# Designing a nanobody against an ASCH domain protein

The target is an ASCH domain-containing protein from Nonomuraea, and the binder is a nanobody (VHH).

Target sequence: MLKAVTIWQPWSWAVAADLKPVENRTRATRHRGEIAIHAGKHWDEIGACDWRVMEAARSEMPLTADDPRFVFGAIIAVAELVDVTRDGPAPWAEPGQVHWLLAGVRPLADPVPCRGWQNVWDVPPDVEVVVRAQLDRKVRT

Starting nanobody: DVQLVESGGGLVQPGGSLRLSCAASESISSFKPMAWYRQGPGEQRELVAVIASSGRTKYADSVKGRFTISRDNAKNMVYLLMSNLRPEDTAVYYCNRGRYPPWGQGTQVTVSS

Modelled complex:
């Protein structure tokens, strides 16, 4: 069963674009391997003017929620949760947080609308089928 | 890591002015924005003003025309000039670059009637 984590925009965009390899959380997880990146419905104004995000987006000014690159309320990518640590790499790893290290990011061509939950959650089977169908359309790796 | 230290807060009367300062421990490089935030009693932290390394600025609607953000890259300083202060401007003011580095102590501004 596919696991997921909900991340608010614009942070989830940075993850899905393979630019942000660290997710900062207050709690660890025992999950490893495949994880769906779910973009929540919330626009994080602090993230919109975060220097790391603005640099990743190549923007001189704060990002805005109406930019078409930001999708909300949907699974937007699948990645691999390779480790959970407290000494993740700068500049994305924030002191005092638990650092979920993500790799192997595969963005979805067609984001899949889906309700989110807190922490690591199970993708509903009907949603997982749609997500996996997109991943199977990619060229062989 | 960059250390950011806010100063210049105080008690002022309505209509008064203050200048807040933010000292950075290292270069505030030309492609990194700096921002002021504030948090009033029982409120969420909110963005007040942003200044890009280019000097371009953006302000919250509540402070437009009254506040001016500026930066001195040679001195690694960011300023917030606040004029025509109102009681609703009472808050702890923070300087940062988004969510990282961790928030400092801030500087208290109190506008008393």
């Amino acid at each position: 069963m596919l696991k997921a984590v909900t991340i608010w925009q614009p942070w989830s965009w940075a993850v899905a674009a393979d630019l942000k390899p660290v997710e900062n959380r207050t709690r660890a997880t025992r999950h490893r391997g495949e994880i769906a990146i779910h973009a929540g419905k919330h626009w994080d104004e602090i993230g919109a003017c975060d220097w790391r995000v603005m640099e990743a987006a190549r923007s001189e000014m704060p990002l805005t929620a109406d930019d078409p690159r930001f999708v909300f309320g949907a699974i937007i990518a699948v990645a691999e949760l390779v480790d959970v640590t407290r000494d993740g790499p700068a500049p994305w790893a924030e002191p005092g947080q638990v650092h979920w290290l993500l790799a192997g990011v595969r963005p979805l061509a067609d984001p899949v609308p889906c309700r989110g939950w807190q922490n690591v959650w199970d993708v509903p089977p009907d949603v997982e089928v749609v997500v996996r169908a997109q991943l199977d359309r990619k060229v062989r790796t | 890591d960059v250390q950011l230290v806010e100063s210049g807060g105080g008690l002022v009367q309505p209509g008064g002015s203050l200048r807040l300062s933010c000292a950075a421990s290292e270069s505030i490089s030309s492609f990194k924005p700096m921002a002021w935030y504030r948090q009033g009693p029982g409120e969420q932290r909110e963005l007040v003003a942003v200044i890009a390394s280019s000097g371009r600025t953006k302000y919250a609607d509540s402070v437009k025309g009254r506040f001016t953000i500026s930066r001195d890259n040679a001195k690694n300083m960011v300023y917030l000039l606040m004029s025509n202060l109102r009681p609703e401007d009472t808050a702890v003011y923070y300087c940062n670059r988004g969510r990282y580095p961790p928030w400092g102590q801030g500087t208290q501004v109190t506008v008393s009637s």

The site combines helical target residues, including Ile46, Cys49, Trp51 and Met54, with loop residues such as Asp50 and the stretch from Arg58 to Pro62. Numbering is sequential along each chain rather than following an antibody scheme.

All structures and outcomes here are computed predictions, untested by experiment. Each round mutates the best design so far and is compared with it.

## Round 1

Would you expect Lys32Arg with Val50Tyr to help the nanobody engage the target?

Result: No, predicted binding is far weaker, and both are discarded.

In CDR1, Lys32 lies against target Trp51 and forms a salt bridge with Glu55, while Val50 in CDR2 touches target Pro62. Arginine keeps the charge and tyrosine adds considerable bulk, but the variant yields no reliable complex, and neither mutation can be singled out.

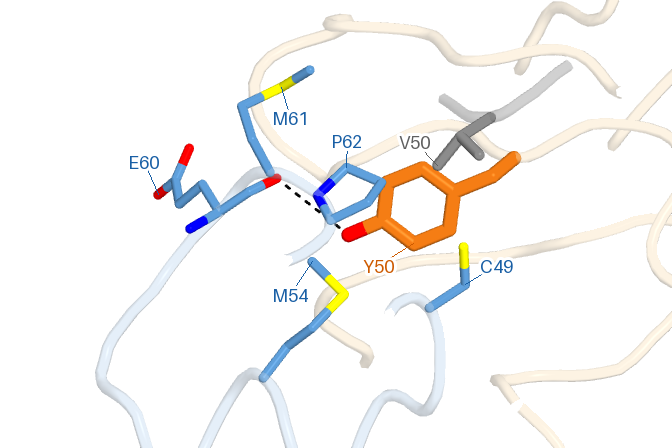
Val50Tyr near target Met54, Glu60 and Pro62, with the old side chain gray, the new one orange and target residues blue. Each close-up shows one of several predicted models, with close polar atoms joined by dashes; only those that persist from model to model count as bonds in the text.

## Round 2

Is the predicted effect of Arg97Trp on affinity positive, negative or null?

Result: Strongly negative, so Arg97 stays.

This CDR3 arginine rests against target Trp51, and their backbones share a hydrogen bond. With tryptophan, the nanobody cannot be placed with confidence. A rigid double ring may not fit where a flexible chain does.

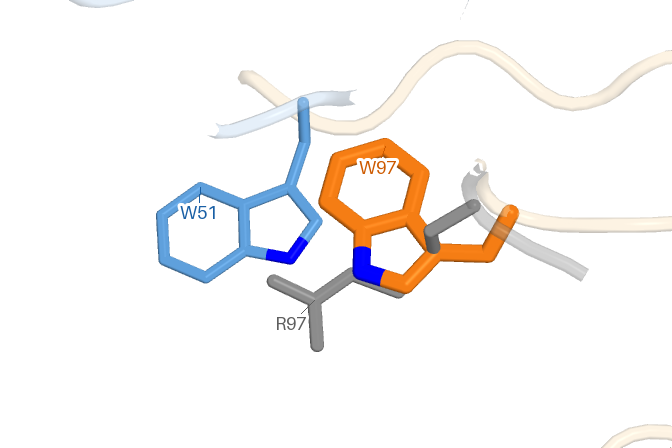
Arg97Trp beside target Trp51.

## Round 3

Briefly, what is the expected effect of Val50Tyr with Gly98Glu?

Result: They are expected to diminish binding greatly, and neither is kept.

Gly98 in CDR3 only grazes target Ile46, Cys49 and Asp50. Glutamate could crowd this spot or repel Asp50, but with Val50 also changed and no dependable structure, the cause is uncertain.

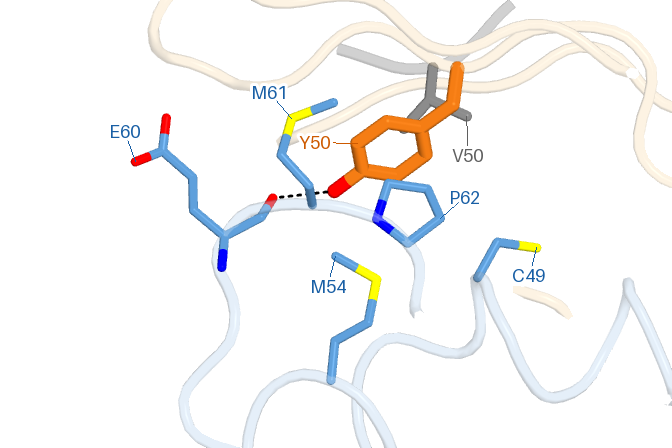
Val50Tyr with target Cys49, Met54 and Pro62.

## Round 4

How should Lys58Gln with Arg99Asn affect binding?

Result: Positively, by prediction. Both carry forward.

Arg99 in CDR3 touches target Trp11 and Ile46 and pairs with Glu94, but sits close to the similarly charged Arg52. Asn99 gives up the salt bridge, keeps Ile46, and nestles against target Asp50, hydrogen bonding to it. In CDR2, Gln58 retains lysine's contact with target Pro62 and adds Met61.

The backbone hydrogen bond to target Trp51 also passes from binder Arg97 to Gly98, and Tyr100 loses its own bond to that residue. Relief of charge repulsion may contribute to the gain, though the two mutations cannot be credited separately.

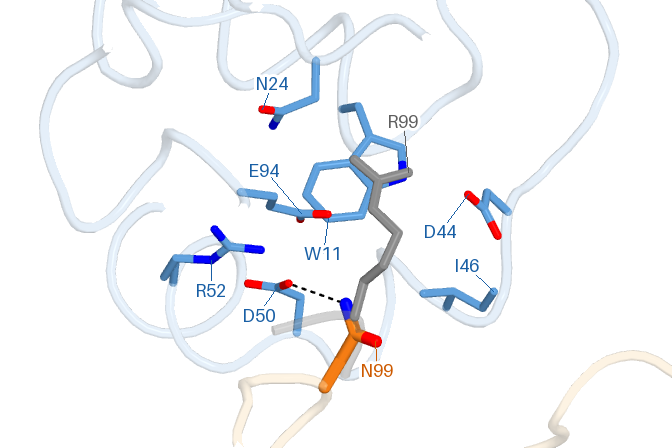
Arg99Asn among target Ile46, Asp50, Arg52 and Glu94.

## Round 5

Would you expect Pro33Leu with Tyr100Trp to help engagement?

Result: No, predicted engagement is about the same, and neither is adopted.

Leu33 in CDR1 meets target Met54 as proline does. Trp100 in CDR3 keeps tyrosine's partners, target Trp51, Arg52 and Pro91. The larger side chains appear to fit without reaching anything new.

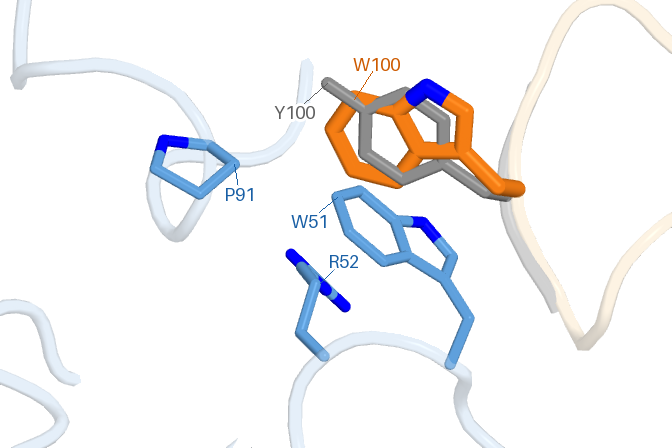
Tyr100Trp with target Trp51, Arg52 and Pro91.

## Round 6

Is the modelled effect of Ser54Ile with Asn99Thr on affinity positive, negative or null?

Result: Strongly negative. Both are dropped.

Ser54 in CDR2 hydrogen bonds to target Glu60, as Asn99 does to target Asp50. Isoleucine's side chain cannot make such a bond, and threonine's polar group has less reach than asparagine's. Either could matter, but no trustworthy complex emerges to show which.

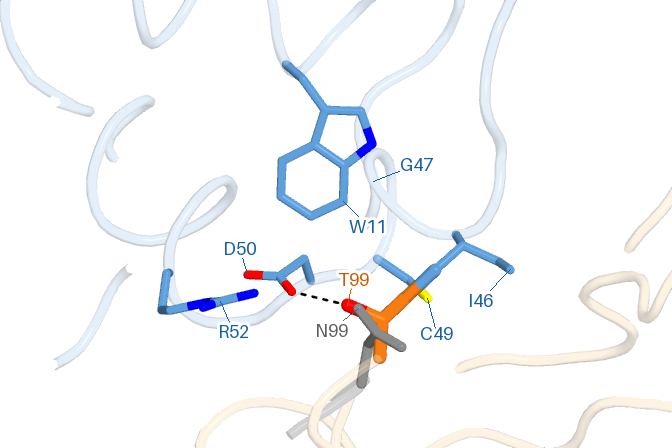
Asn99Thr near target Ile46, Asp50 and Arg52.

## Round 7

What is the expected effect of Ala52Pro with Gly98Ala on binding?

Result: They are expected to weaken it sharply and are set aside.

Ala52 in CDR2 touches target Glu60, and Gly98 holds the backbone bond to target Trp51. The variant has no convincing placement. Both mutations restrict backbone freedom, so either might distort its loop.

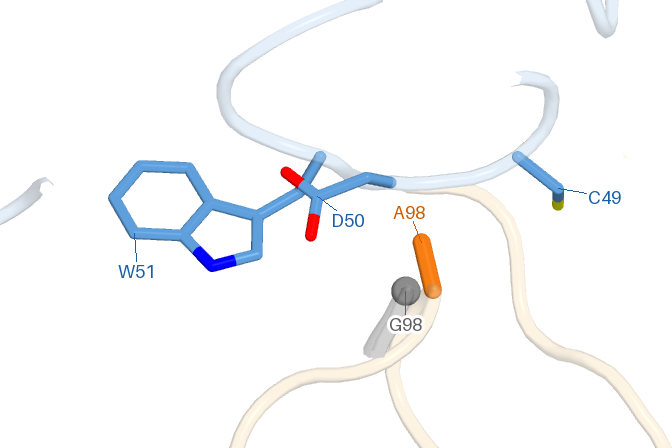
Gly98Ala with target Cys49, Asp50 and Trp51.

## Round 8

What is the predicted effect of Val50Tyr alone on binding?

Result: Negative. Valine stays.

Val50 sits against target Cys49 and Pro62. Tyrosine leaves Cys49, keeps Pro62, reaches Met54 and Met61, and hydrogen bonds to the backbone of Glu60. Binder Tyr37 picks up Cys49, but Pro33 loses target Met54 and Arg97 loses target Trp51. The ring seems to gain its contacts at its neighbors' expense.

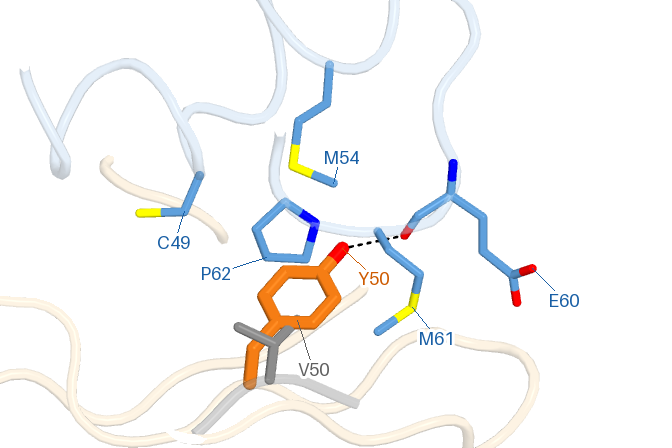
Val50Tyr among target Cys49, Met54, Glu60, Met61 and Pro62.

## Round 9

Would you expect Lys32Arg with Asn99Met to help engagement?

Result: No, it is predicted to suffer badly, and the pair is rejected.

Lys32 now only brushes target Glu55, whereas Asn99 is seated against target Ile46 and Asp50. Methionine cannot reproduce the amide's hydrogen bond, a plausible reason why no reliable complex forms, although this round does not isolate it.

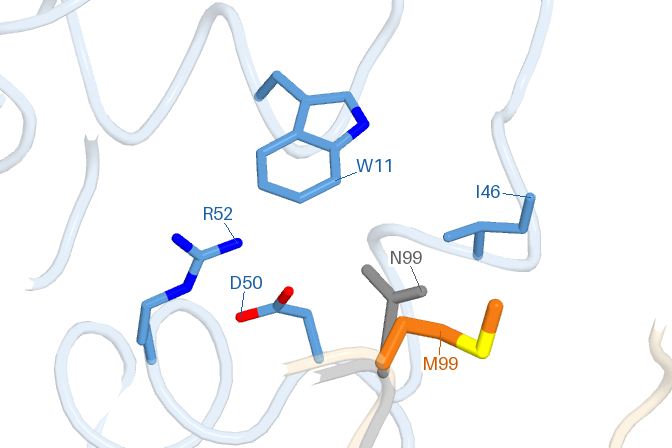
Asn99Met near target Ile46, Asp50 and Arg52.

## Round 10

Is the computed effect of Ala52Leu with Tyr100Gly on affinity positive, negative or null?

Result: Strongly negative, so neither is kept.

Leucine puts a larger greasy group beside the acidic target Glu60. Glycine removes the side chain that covers target Trp51, Arg52 and Pro91. Either might explain why the nanobody's position becomes uncertain.

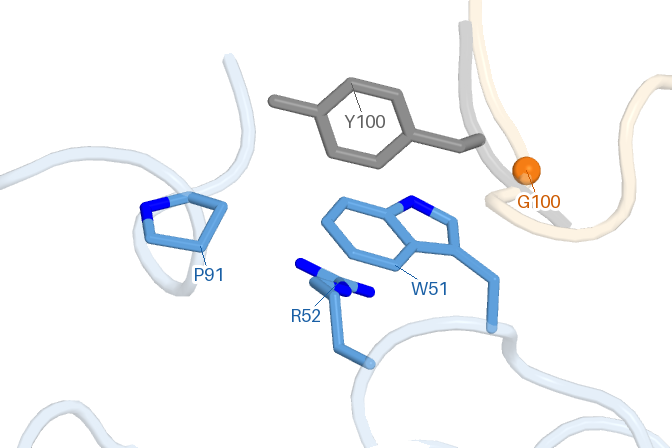
Tyr100Gly near target Trp51, Arg52 and Pro91, with the variant laid onto the earlier design's pose.

## Round 11

Briefly, what should Asn99Ile with Tyr100Phe do to binding?

Result: They are expected to diminish it greatly, and both are discarded.

Again there is no dependable structure. Phenylalanine keeps a ring for target Trp51, while isoleucine removes the amide that bonds to target Asp50. Position 99 is the likelier cause, since every replacement of Asn99 so far accompanies a large predicted loss, though always alongside another mutation.

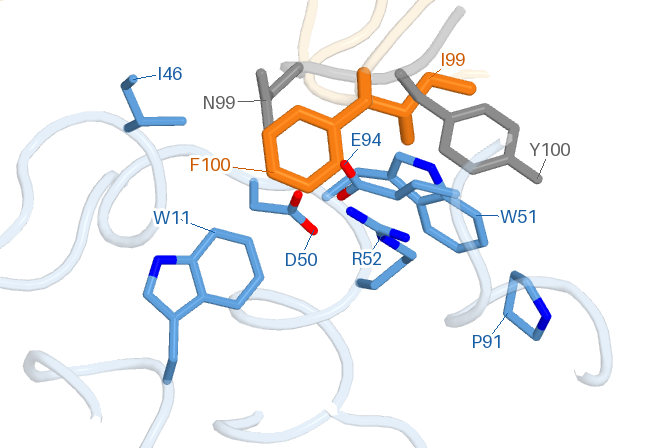
Asn99Ile and Tyr100Phe near target Ile46, Asp50 and Trp51, with the variant laid onto the earlier design's pose.

## Round 12

How is Pro33Val predicted to affect binding?

Result: Positively. Val33 carries forward.

Valine touches target Met54, just as proline does. Elsewhere, binder Lys32 gains Met54 and framework Tyr37 gains target Ile46, while binder Ala52, Ser54 and Arg56 lose their packing or hydrogen bond with target Glu60. Replacing the rigid proline with a compact hydrophobic residue may let the nanobody settle onto the helical, nonpolar part of the site.

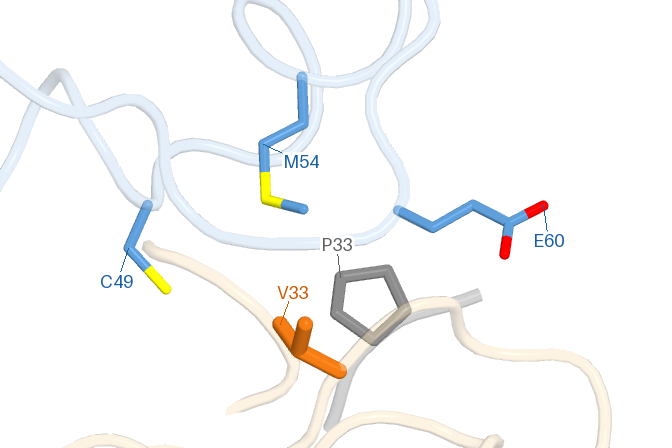
Pro33Val with target Cys49, Met54 and Glu60.

## Round 13

Would you expect Gly98Glu alone to help engagement?

Result: No, it is predicted to hinder it. Glycine stays.

Glu98 preserves the backbone bond to target Trp51 and adds packing against Trp51 and Met54. However, binder Val33 loses Met54 and Val50 loses target Cys49. A side chain here seems to intrude on the hydrophobic patch those valines use.

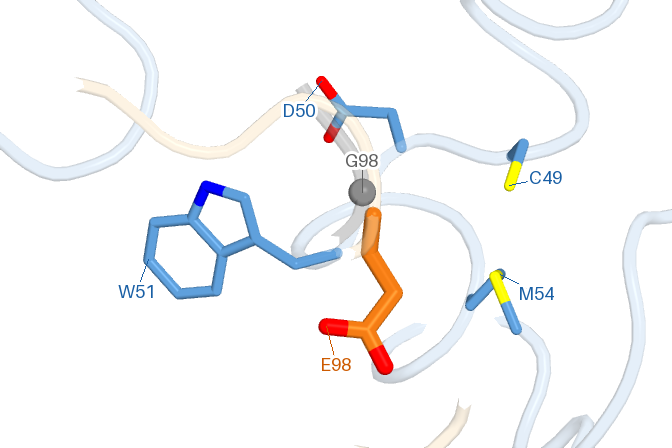
Gly98Glu among target Cys49, Asp50, Trp51 and Met54.

## Round 14

Is the predicted effect of Lys32Arg with Tyr100Arg on affinity positive, negative or null?

Result: Positive. Both carry forward.

Like the lysine it replaces, Arg32 lies against target Met54 and hydrogen bonds to the backbone of Ser59. Arg100 takes over tyrosine's contact with target Trp51. Arginine's flat, charged end generally suits an aromatic ring, but the unchanged contacts neither explain the gain nor assign it to one mutation. Lys32Arg is evidently acceptable here, which casts suspicion on its partners in rounds 1 and 9.

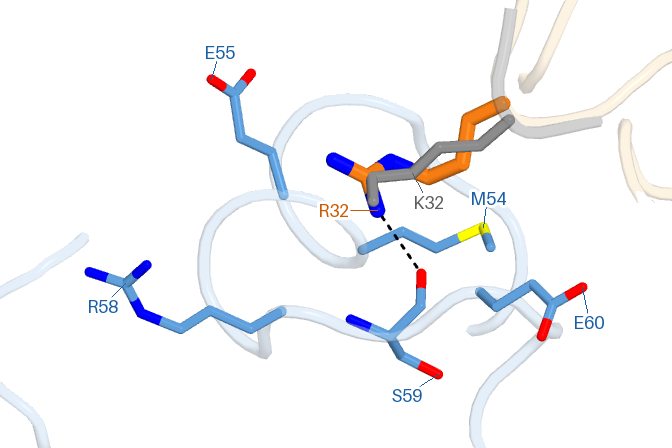
Lys32Arg near target Met54, Glu55 and Ser59.

## Round 15

What is the expected effect of Val50Ile with Gly98Leu on binding?

Result: They are expected to reduce it sharply, and neither is adopted.

Isoleucine slightly enlarges the residue facing target Cys49 and Pro62, while leucine adds much more bulk at the backbone bond to target Trp51. No credible complex results. Crowding at position 98 would fit round 13, but Val50Ile cannot be cleared.

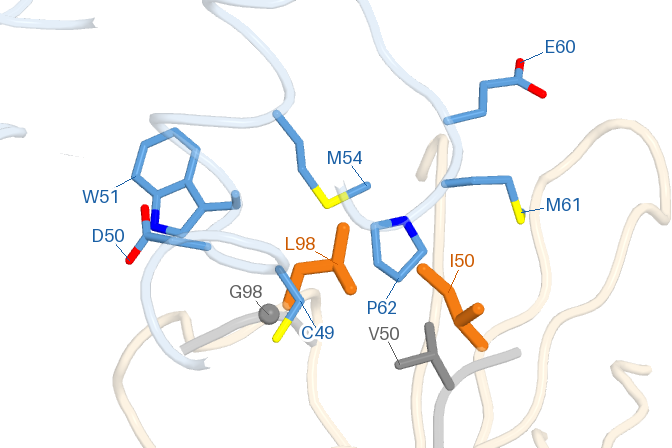
Gly98Leu and Val50Ile near target Cys49, Trp51, Met54 and Pro62.

## Round 16

What is the predicted effect of Ala35Val with Gly98Val on binding?

Result: Negative, and by a wide margin. Both are dropped.

Position 35 in CDR1 only skims target Cys49 with either side chain. The nanobody adopts a different pose, in which Val98 lies against target Cys49 and Pro62 and the backbone bond to Trp51 is gone. The original arrangement may have no room for a branched residue at 98, though Ala35Val could contribute.

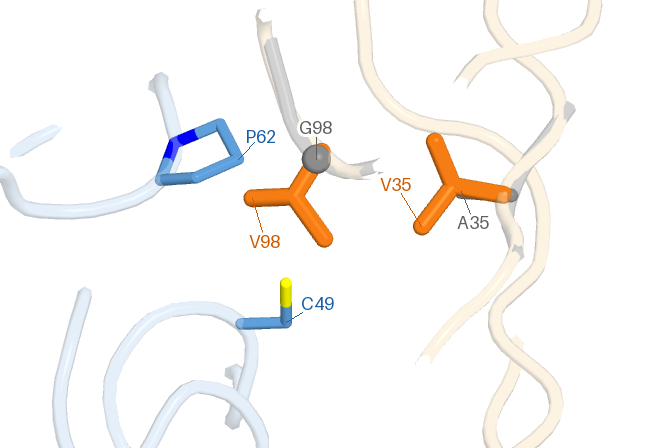
Gly98Val and Ala35Val with target Cys49 and Pro62, the old binder laid onto the new pose.

## The final design

The best design overall comes from round 14 and carries Lys32Arg, Pro33Val, Lys58Gln, Arg99Asn and Tyr100Arg. It is predicted to bind far better than the start, with a confidently modelled interface.

Final nanobody: DVQLVESGGGLVQPGGSLRLSCAASESISSFRVMAWYRQGPGEQRELVAVIASSGRTQYADSVKGRFTISRDNAKNMVYLLMSNLRPEDTAVYYCNRGNRPPWGQGTQVTVSS

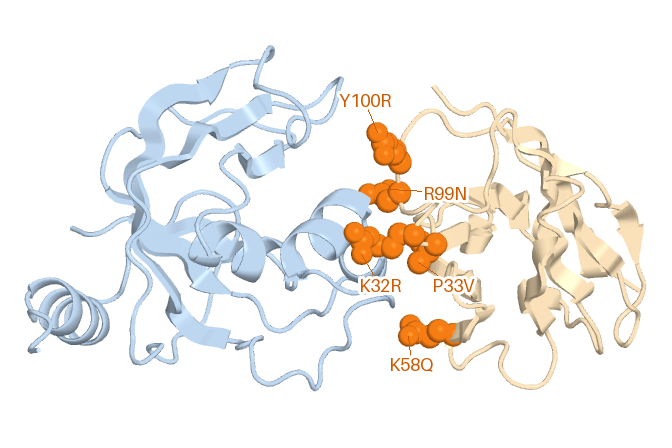
The final complex, with the target pale blue, the binder pale orange and side chains that differ from the start as orange spheres.

## What this target wants

The predictions favor a close CDR3 fit along target Ile46, Asp50 and Trp51. That means glycine at binder position 98, bonding backbone to backbone with Trp51, and a short polar asparagine at 99, bonding to Asp50. Position 100 covers Trp51 with a large side chain, arginine in the best design.

They also favor compact hydrophobic residues nearby: Val33 on target Met54, and Val50 on target Cys49 and Pro62. Framework Tyr37 and Leu47 cover target Ile46 and Cys49. Longer polar side chains line the target's loop, with Arg32 bonding to the Ser59 backbone, Arg56 on Met61 and Gln58 on Pro62.

The clearest things to avoid, each modelled alone, are tyrosine at 50, tryptophan at 97 and glutamate at 98. Paired mutations also caution against other side chains at 98, replacing Asn99, leucine or proline at 52, and glycine at 100. On this surface, the predictions do not reward new contacts that displace neighboring ones.